The target was the plasmid stabilization system protein ParE from Sphingomonadaceae.

Target sequence: MKQLIWSPTAQADLAAVDDFLYDEDPDFADRVALSSVRSARLLLDWPFAGSPWGDGGQHKWRVKQTPYILIYRPVDDAIVILHVLHERQNWGIEP

Starting nanobody, numbered sequentially along its chain: QVQLQESGGGLVQAGGSLRLSCAASGSISYRDFRTWYRQAPGKQREWVATMLIVANIDYASSVEGRFTLSRDNAKNTVYLQMNSLKPEDTAVYYCNLIDKSAQYWGQGTQVTVSS

Folding the sequences together gives this model.
């Protein structure tokens, strides 16, 4: 039974995305937050559905119907969400 | 700056209930990750439950079905209702808040469950 874990970095990322969206489009902000969680929960059933990213076991998974991407790592008993990034963002992070 | 105040801890017999509160002051928004952790003496801190921005909630398997998170946005307070308490639940319970800017911790509240 796999557990969904949001790293502190991923939590901060999602909070920042929400803050950016909420002032201009609160309904979309709510949809992004919900879709992020729902999209992440699908990985509990399909841990390797996301595309591999780099060589360290990280994968990319689109938040459904949004421009946001989850970076995650499947491990034995968990799906660990590492980042939430915008598809057009310069990803300064390396796998 | 945000400050967190936990309350509601205490001594209770096994099978009993407690409700912990985590109130945030200095924040104008309820849109954060609010998480409970606990730490028993001599053990590593462990995750208990998280309330995500729009009231999406996850629990550790060890507490699922017994503990319930809820939120009062007007008071910017998250509650942890703990039912069917076991001696294994004895720990200092810490509230954590992560928003866009930073991570904040409370001072902790002691929960002691006697057998």
């Amino acid at each position: 039974m796999k557990q969904l874990i949001w790293s502190p970095t991923a939590q901060a990322d999602l909070a920042a995305v929400d803050d950016f969206l909420y002032d201009e489009d609160p309904d979309f902000a709510d949809r992004v937050a919900l879709s992020s969680v729902r999209s992440a929960r699908l990985l509990l059933d399909w841990p390797f559905a996301g595309s591999p990213w780099g060589d360290g076991g990280q994968h990319k998974w689109r938040v459904k119907q949004t421009p946001y991407i989850l970076i995650y790592r499947p491990v034995d008993d968990a799906i660990v969400i590492l980042h939430v990034l915008h598809e057009r963002q310069n990803w300064g992070i390396e796998p | 700056q945000v400050q967190l105040q936990e309350s509601g801890g205490g001594l209770v017999q096994a099978g009993g209930s407690l409700r912990l509160s985590c109130a945030a002051s200095g924040s104008i928004s309820y849109r954060d990750f609010r998480t409970w952790y606990r730490q028993a003496p001599g053990k590593q801190r462990e995750w208990v439950a998280t309330m995500l921005i729009v009231a999406n909630i996850d629990y550790a398997s060890s507490v699922e079905g017994r503990f319930t998170l809820s939120r009062d946005n007007a008071k910017n307070t998250v509650y942890l209702q703990m039912n069917s308490l076991k001696p294994e639940d004895t720990a200092v319970y810490y509230c954590n808040l992560i928003d866009k800017s930073a991570q904040y911790w409370g001072q902790g509240t002691q929960v002691t469950v006697s057998s």

Every structure and binding outcome described here was computed, and none was measured.

## Trial 1: Position 54

The first replacement put phenylalanine in place of the binder's Val54, a CDR2 residue resting against the target's helical Asp30, Ala33 and Leu34. The predicted effect was negative. The ring kept the first two contacts but lost Leu34, suggesting that extra bulk fitted poorly.

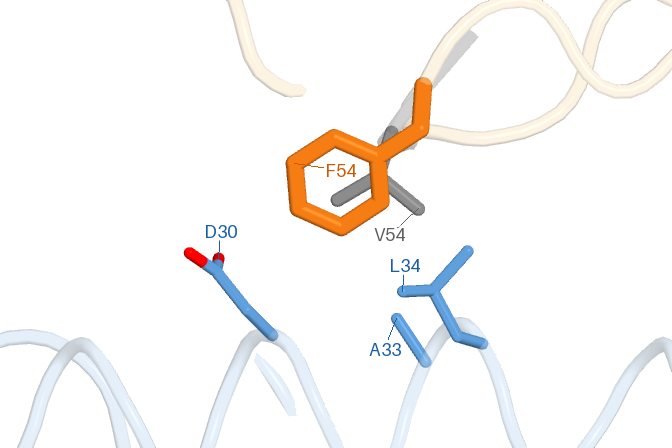
Phenylalanine (orange) in place of Val54 (gray), with target Asp30, Ala33 and Leu34 (blue). In every panel, a dashed line is a polar contact in that particular model; the text counts only contacts that most of the models share.

## Trial 2: Positions 54, 57 and 100

Arginine went in place of Val54, threonine in place of Ile57, which grazed target Arg41, and aspartate in place of CDR3's Lys100, which touched target Ala16 and paired with Asp19. Together they were predicted to be very harmful. No reliable binding mode emerged. Setting an acid opposite Asp19 may have contributed.

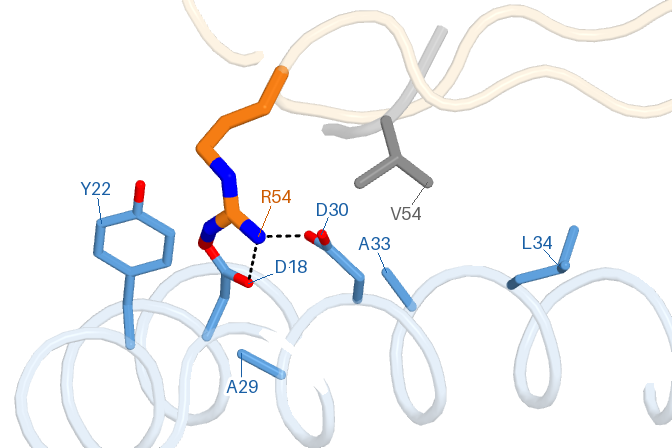
Arginine in place of Val54, near target Asp18, Asp30 and Leu34.

## Trial 3: Positions 30, 58 and 98

This trial had aspartate in place of Tyr30, isoleucine in place of Asp58 and tyrosine in place of Ile98. The originals respectively brushed target Tyr22, formed a salt bridge with Arg41, and lay against Pro8, Gln11 and Ala12. The predicted effect was strongly negative. The complex became uncertain, perhaps through the lost charge pair or crowding by tyrosine.

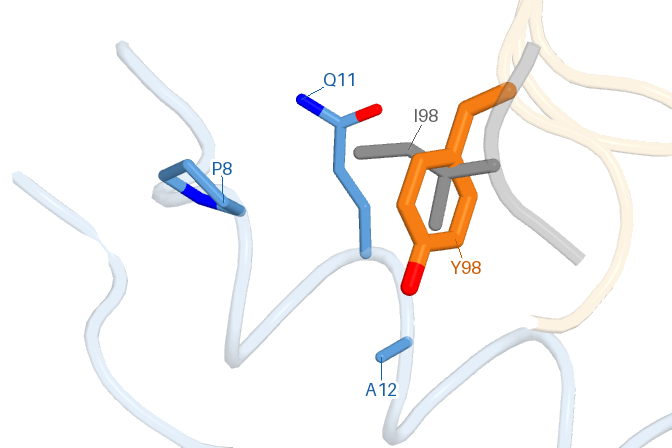
Tyrosine in place of Ile98, with target Pro8, Gln11 and Ala12.

## Trial 4: Position 31

In CDR1, Arg31 formed salt bridges with target Asp18 and Asp30 and leaned on Tyr22. Valine in its place was predicted to be severely harmful. This replacement alone left no dependable pose, probably because a short, neutral side chain could neither reach nor balance the acids.

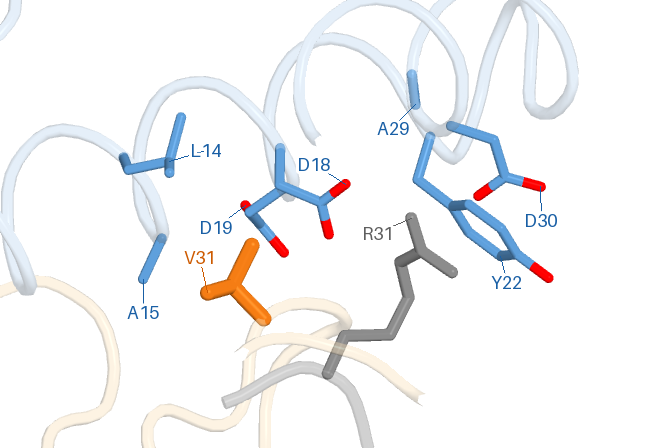
Valine in place of Arg31, overlaid on the baseline pose near target Asp18, Tyr22 and Asp30.

## Trial 5: Position 53

Valine was tried in place of CDR2's Ile53, which nestled against target Leu14, Ala15 and Asp18. The predicted effect was negative. Valine touched Asp18 and Ala33 but gave up Leu14 and Ala15, while the binder's Val54 lost Ala33 and Leu34. One extra carbon apparently helped to seat both residues.

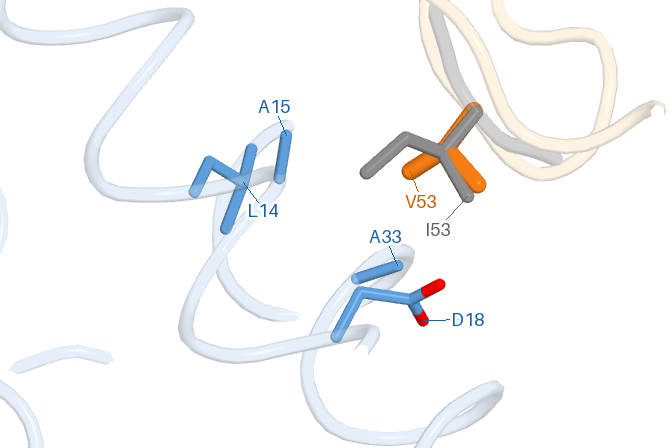
Valine in place of Ile53, with target Leu14, Ala15, Asp18 and Ala33.

## Trial 6: Positions 30, 53 and 58

Aspartate in place of Tyr30, at the edge of target Tyr22, came with threonine in place of Ile53, beside Leu14, and tyrosine in place of Asp58, the partner of Arg41. The set was predicted to be highly harmful. Its placement was unresolved, plausibly because both nonpolar packing and a salt bridge were sacrificed.

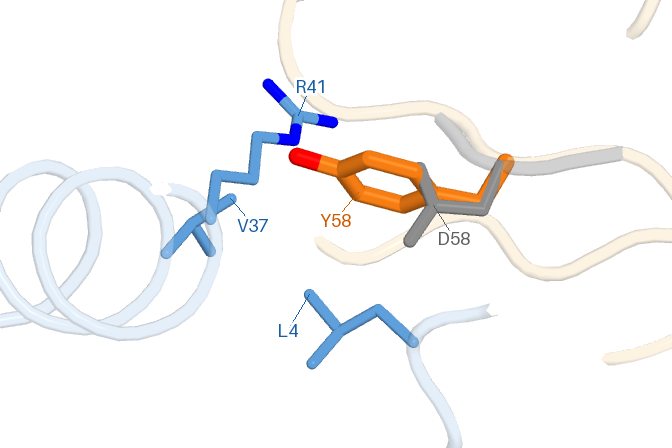
Tyrosine in place of Asp58, overlaid on the baseline pose near target Leu4, Val37 and Arg41.

## Trial 7: Positions 52, 58 and 100

CDR2's Leu52 lay against Trp6 on a target strand, while Asp58 and Lys100 paired with target Arg41 and Asp19. With threonine in place of Leu52, phenylalanine in place of Asp58 and leucine in place of Lys100, the predicted effect was sharply negative. No convincing complex formed in the model, possibly because two charge pairs vanished at once.

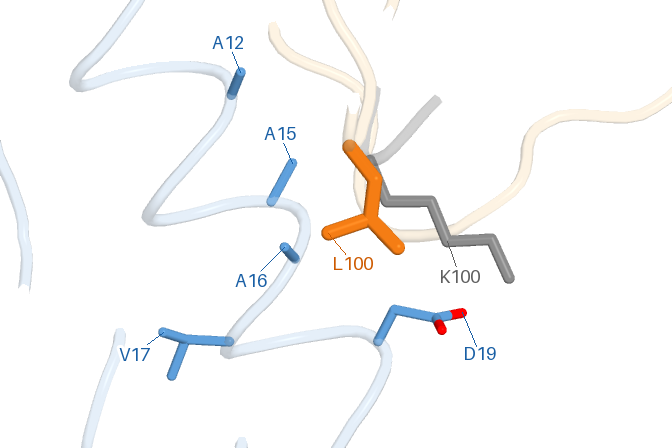
Leucine in place of Lys100, overlaid on the baseline pose near target Ala16 and Asp19.

## Trial 8: Positions 30, 31 and 52

Tryptophan stood in place of Tyr30, lysine in place of Arg31 and isoleucine in place of Leu52. The old residues met the target at Tyr22, the Asp18 and Asp30 pair, and Trp6, respectively. This combination was predicted to be very harmful. The pose became unreliable despite conserved charge, hinting that shape mattered too, though at which position was unclear.

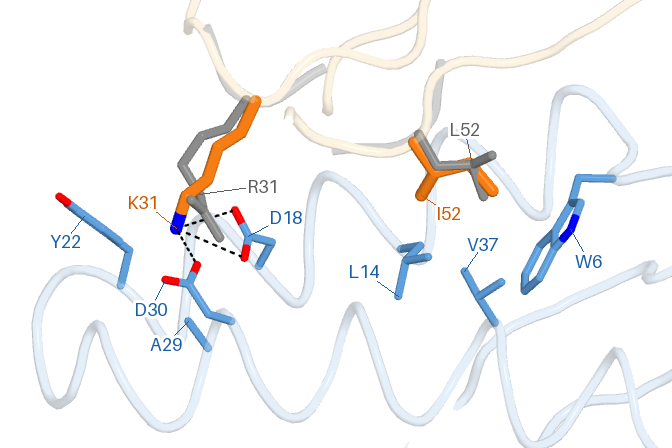
Lysine in place of Arg31 and isoleucine in place of Leu52, with target Trp6, Asp18 and Asp30.

## Trial 9: Positions 33, 56 and 98

Isoleucine went in place of CDR1's Phe33, which touched target Trp6, Gln11 and Leu14. Another isoleucine went in place of CDR2's Asn56, against Val37, and valine in place of Ile98, against Pro8, Gln11 and Ala12. The predicted effect was positive, and all three entered the baseline.

Ile56 reached target Leu34 as well as Val37, while Ile33 relinquished Trp6 and Val98 relinquished Pro8. The binder's Ile53 gained Ala33, its Gln103 hydrogen-bonded to the Pro8 backbone, and its Lys100 left Ala16. A better hydrophobic match at 56 or reduced bulk elsewhere could have been responsible.

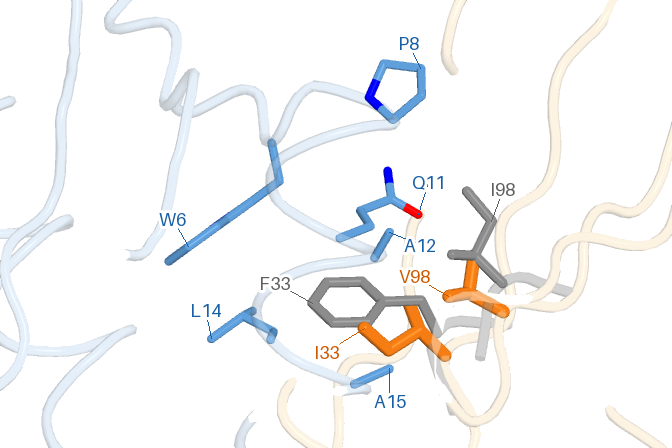
Isoleucine in place of Phe33 and valine in place of Ile98, with target Trp6, Pro8, Gln11 and Leu14.

## Trial 10: Position 58

Glycine in place of Asp58, the salt-bridge partner of target Arg41, was predicted to be harmful relative to the new baseline. Glycine scarcely met Arg41, and the binder shifted. Its Leu52 took over target Leu14 from Ile33, and its Ala55 took over Leu34 and Val37 from Ile56. The charge pair had probably helped hold the binder in position.

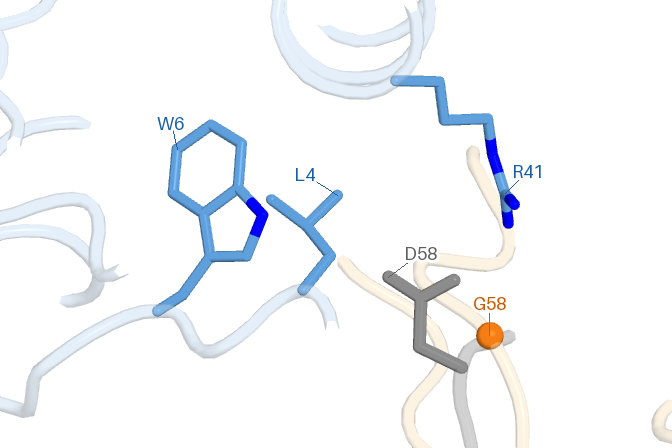
Glycine in place of Asp58, with target Leu4, Trp6 and Arg41.

## Trial 11: Positions 33, 52 and 58

The replacements were leucine in place of Ile33, which touched target Gln11 and Leu14, phenylalanine in place of Leu52, against Trp6, and tryptophan in place of Asp58, opposite Arg41. Their predicted effect was heavily negative. The binder found no clear placement, perhaps because two large rings crowded a surface now lacking its salt bridge.

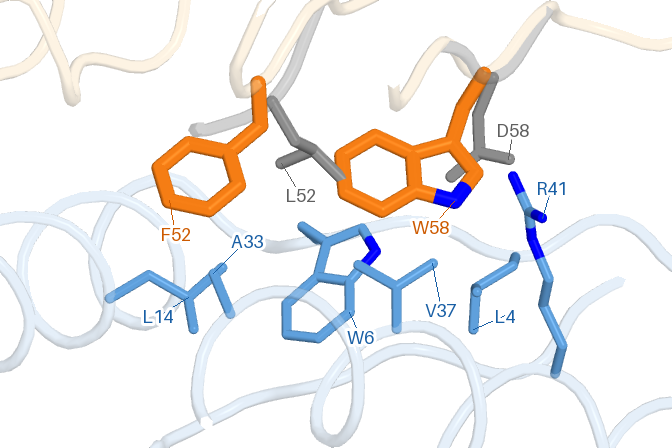
Tryptophan in place of Asp58 and phenylalanine in place of Leu52, overlaid on the baseline pose near target Trp6 and Arg41.

## Trial 12: Positions 52, 56 and 59

Glutamate in place of Leu52 was combined with valine in place of Ile56 and lysine in place of Tyr59. The originals had covered target Trp6, touched Leu34 and Val37, and skimmed Gln3, respectively. The trio was predicted to be markedly harmful. No trustworthy pose remained, and burying a charge beside Trp6 was one plausible cause.

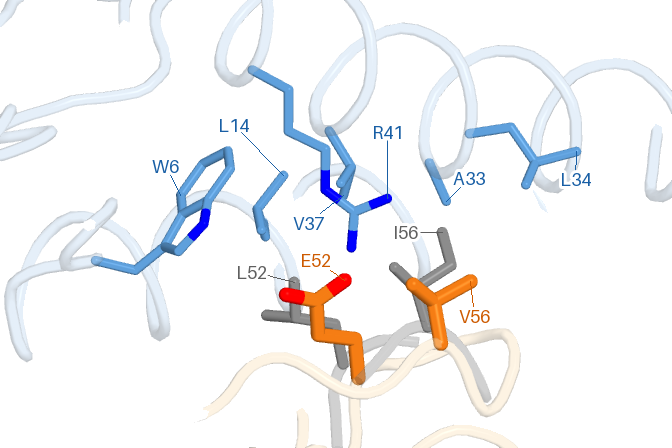
Valine in place of Ile56 and glutamate in place of Leu52, overlaid on the baseline pose near target Trp6, Leu34 and Val37.

## Trial 13: Positions 31, 35 and 101

Tyrosine went in place of Arg31, which bridged target Asp18 and Asp30. Serine in place of Thr35 and tyrosine in place of Ser101 altered hydrogen-bond partners of target Gln11 and the Ala12 backbone. The predicted effect was strongly negative. The complex was again ill defined, consistent with the earlier cost of removing Arg31 alone.

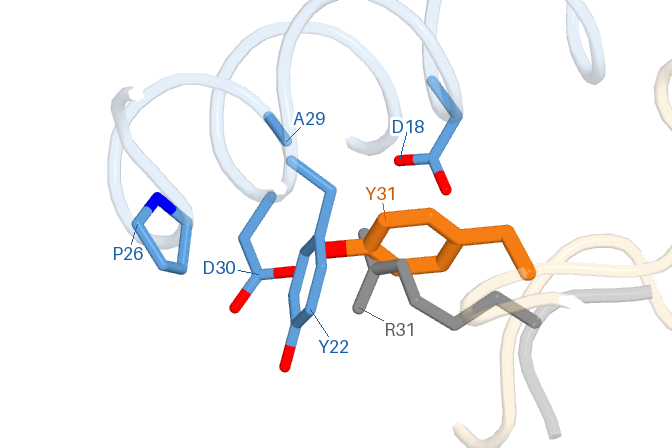
Tyrosine in place of Arg31, overlaid on the baseline pose near target Asp18, Tyr22 and Asp30.

## Trial 14: Positions 33 and 54

This trial put threonine in place of Ile33, against target Gln11 and Leu14, and lysine in place of Val54, then against Asp30 and Leu34. The pair was predicted to be helpful, and both were carried into the baseline.

Thr33 kept only Gln11, while Lys54 touched target Ala33 and formed salt bridges with Asp18 and Asp30. The binder's Arg31 left Tyr22 and Asp30 to lie along Ala15, Asp18 and Asp19, and its Ile53 lost Ala33. A second positive charge likely suited this acidic cluster, although lysine was never tested alone. Arginine at 54 in trial 2 may have been undone by its companion replacements or its broader tip.

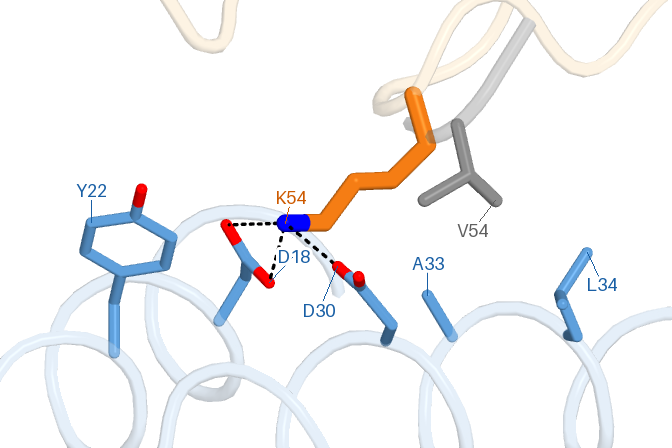
Lysine in place of Val54, with target Asp18, Asp30 and Ala33.

## Trial 15: Positions 52 and 56

Leu52 now touched target Trp6 and Leu14, and Ile56 touched Ala33, Leu34 and Val37. Methionine in place of Leu52 with tyrosine in place of Ile56 was predicted to be very harmful. The binding mode could not be established, suggesting that this nonpolar surface preferred compact, branched side chains.

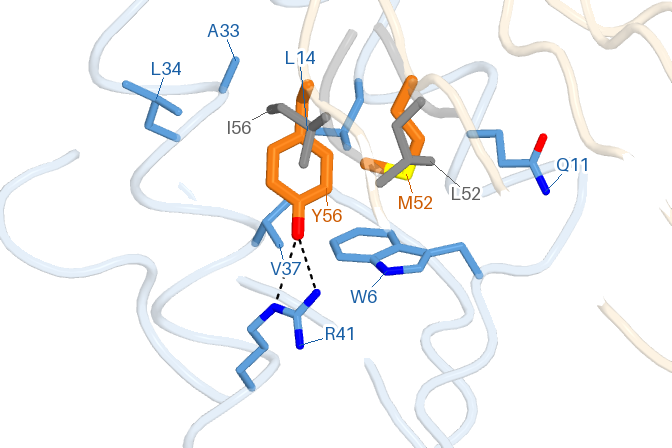
Tyrosine in place of Ile56 and methionine in place of Leu52, with target Trp6, Leu14 and Val37.

## Trial 16: Position 58

Glutamate was tried in place of Asp58, still paired with target Arg41. The predicted effect was positive, and the replacement was kept. Glu58 preserved the salt bridge and reached target Leu4. In the binder's framework, Trp47 gained Ile5 and the Ser61 backbone hydrogen-bonded to Gln3. Leu52 added target Gln11, while Ile56 lost Leu34. The longer acid probably let the binder settle against the strand without giving up Arg41.

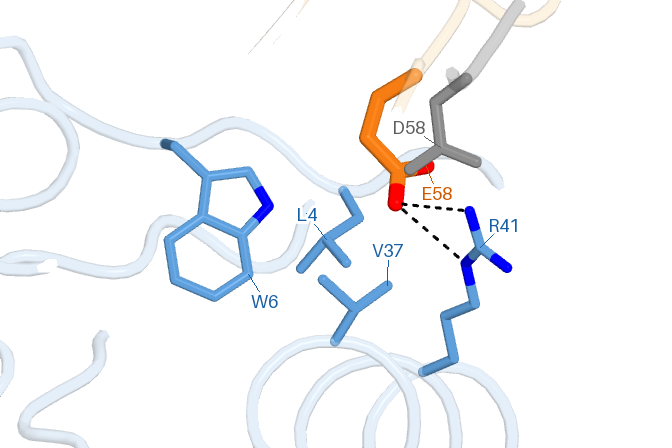
Glutamate in place of Asp58, with target Leu4 and Arg41.

## What the predictions favored

The best design came from trial 16 and carried Thr33, Lys54, Ile56, Glu58 and Val98. It had a confidently modelled interface and was predicted to be far better than the start.

Final sequence: QVQLQESGGGLVQAGGSLRLSCAASGSISYRDTRTWYRQAPGKQREWVATMLIKAIIEYASSVEGRFTLSRDNAKNTVYLQMNSLKPEDTAVYYCNLVDKSAQYWGQGTQVTVSS

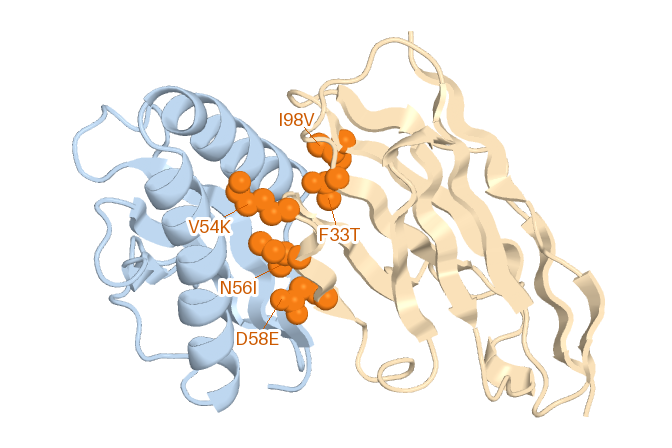
The final complex, with the target pale blue, the binder pale orange and the replaced side chains as orange spheres.

The predictions favored charge matching at two sites: binder Arg31 and Lys54 facing the target's Asp18, Asp19 and Asp30, and an acid at binder position 58, preferably glutamate, facing Arg41. Between them, they favored branched aliphatic residues, with Leu52 on target Trp6 and Leu14, Ile53 on Leu14 and Ala15, and Ile56 on Ala33 and Val37. Small residues at binder positions 33 and 98 suited the surface around target Gln11, though that evidence came only from combined replacements.

Single replacements argued against removing the charge at 31 or 58, shortening Ile53 or putting phenylalanine at 54. Combined ones also cautioned, less certainly, against replacing Leu52 or adding aromatic bulk at 56 or 98.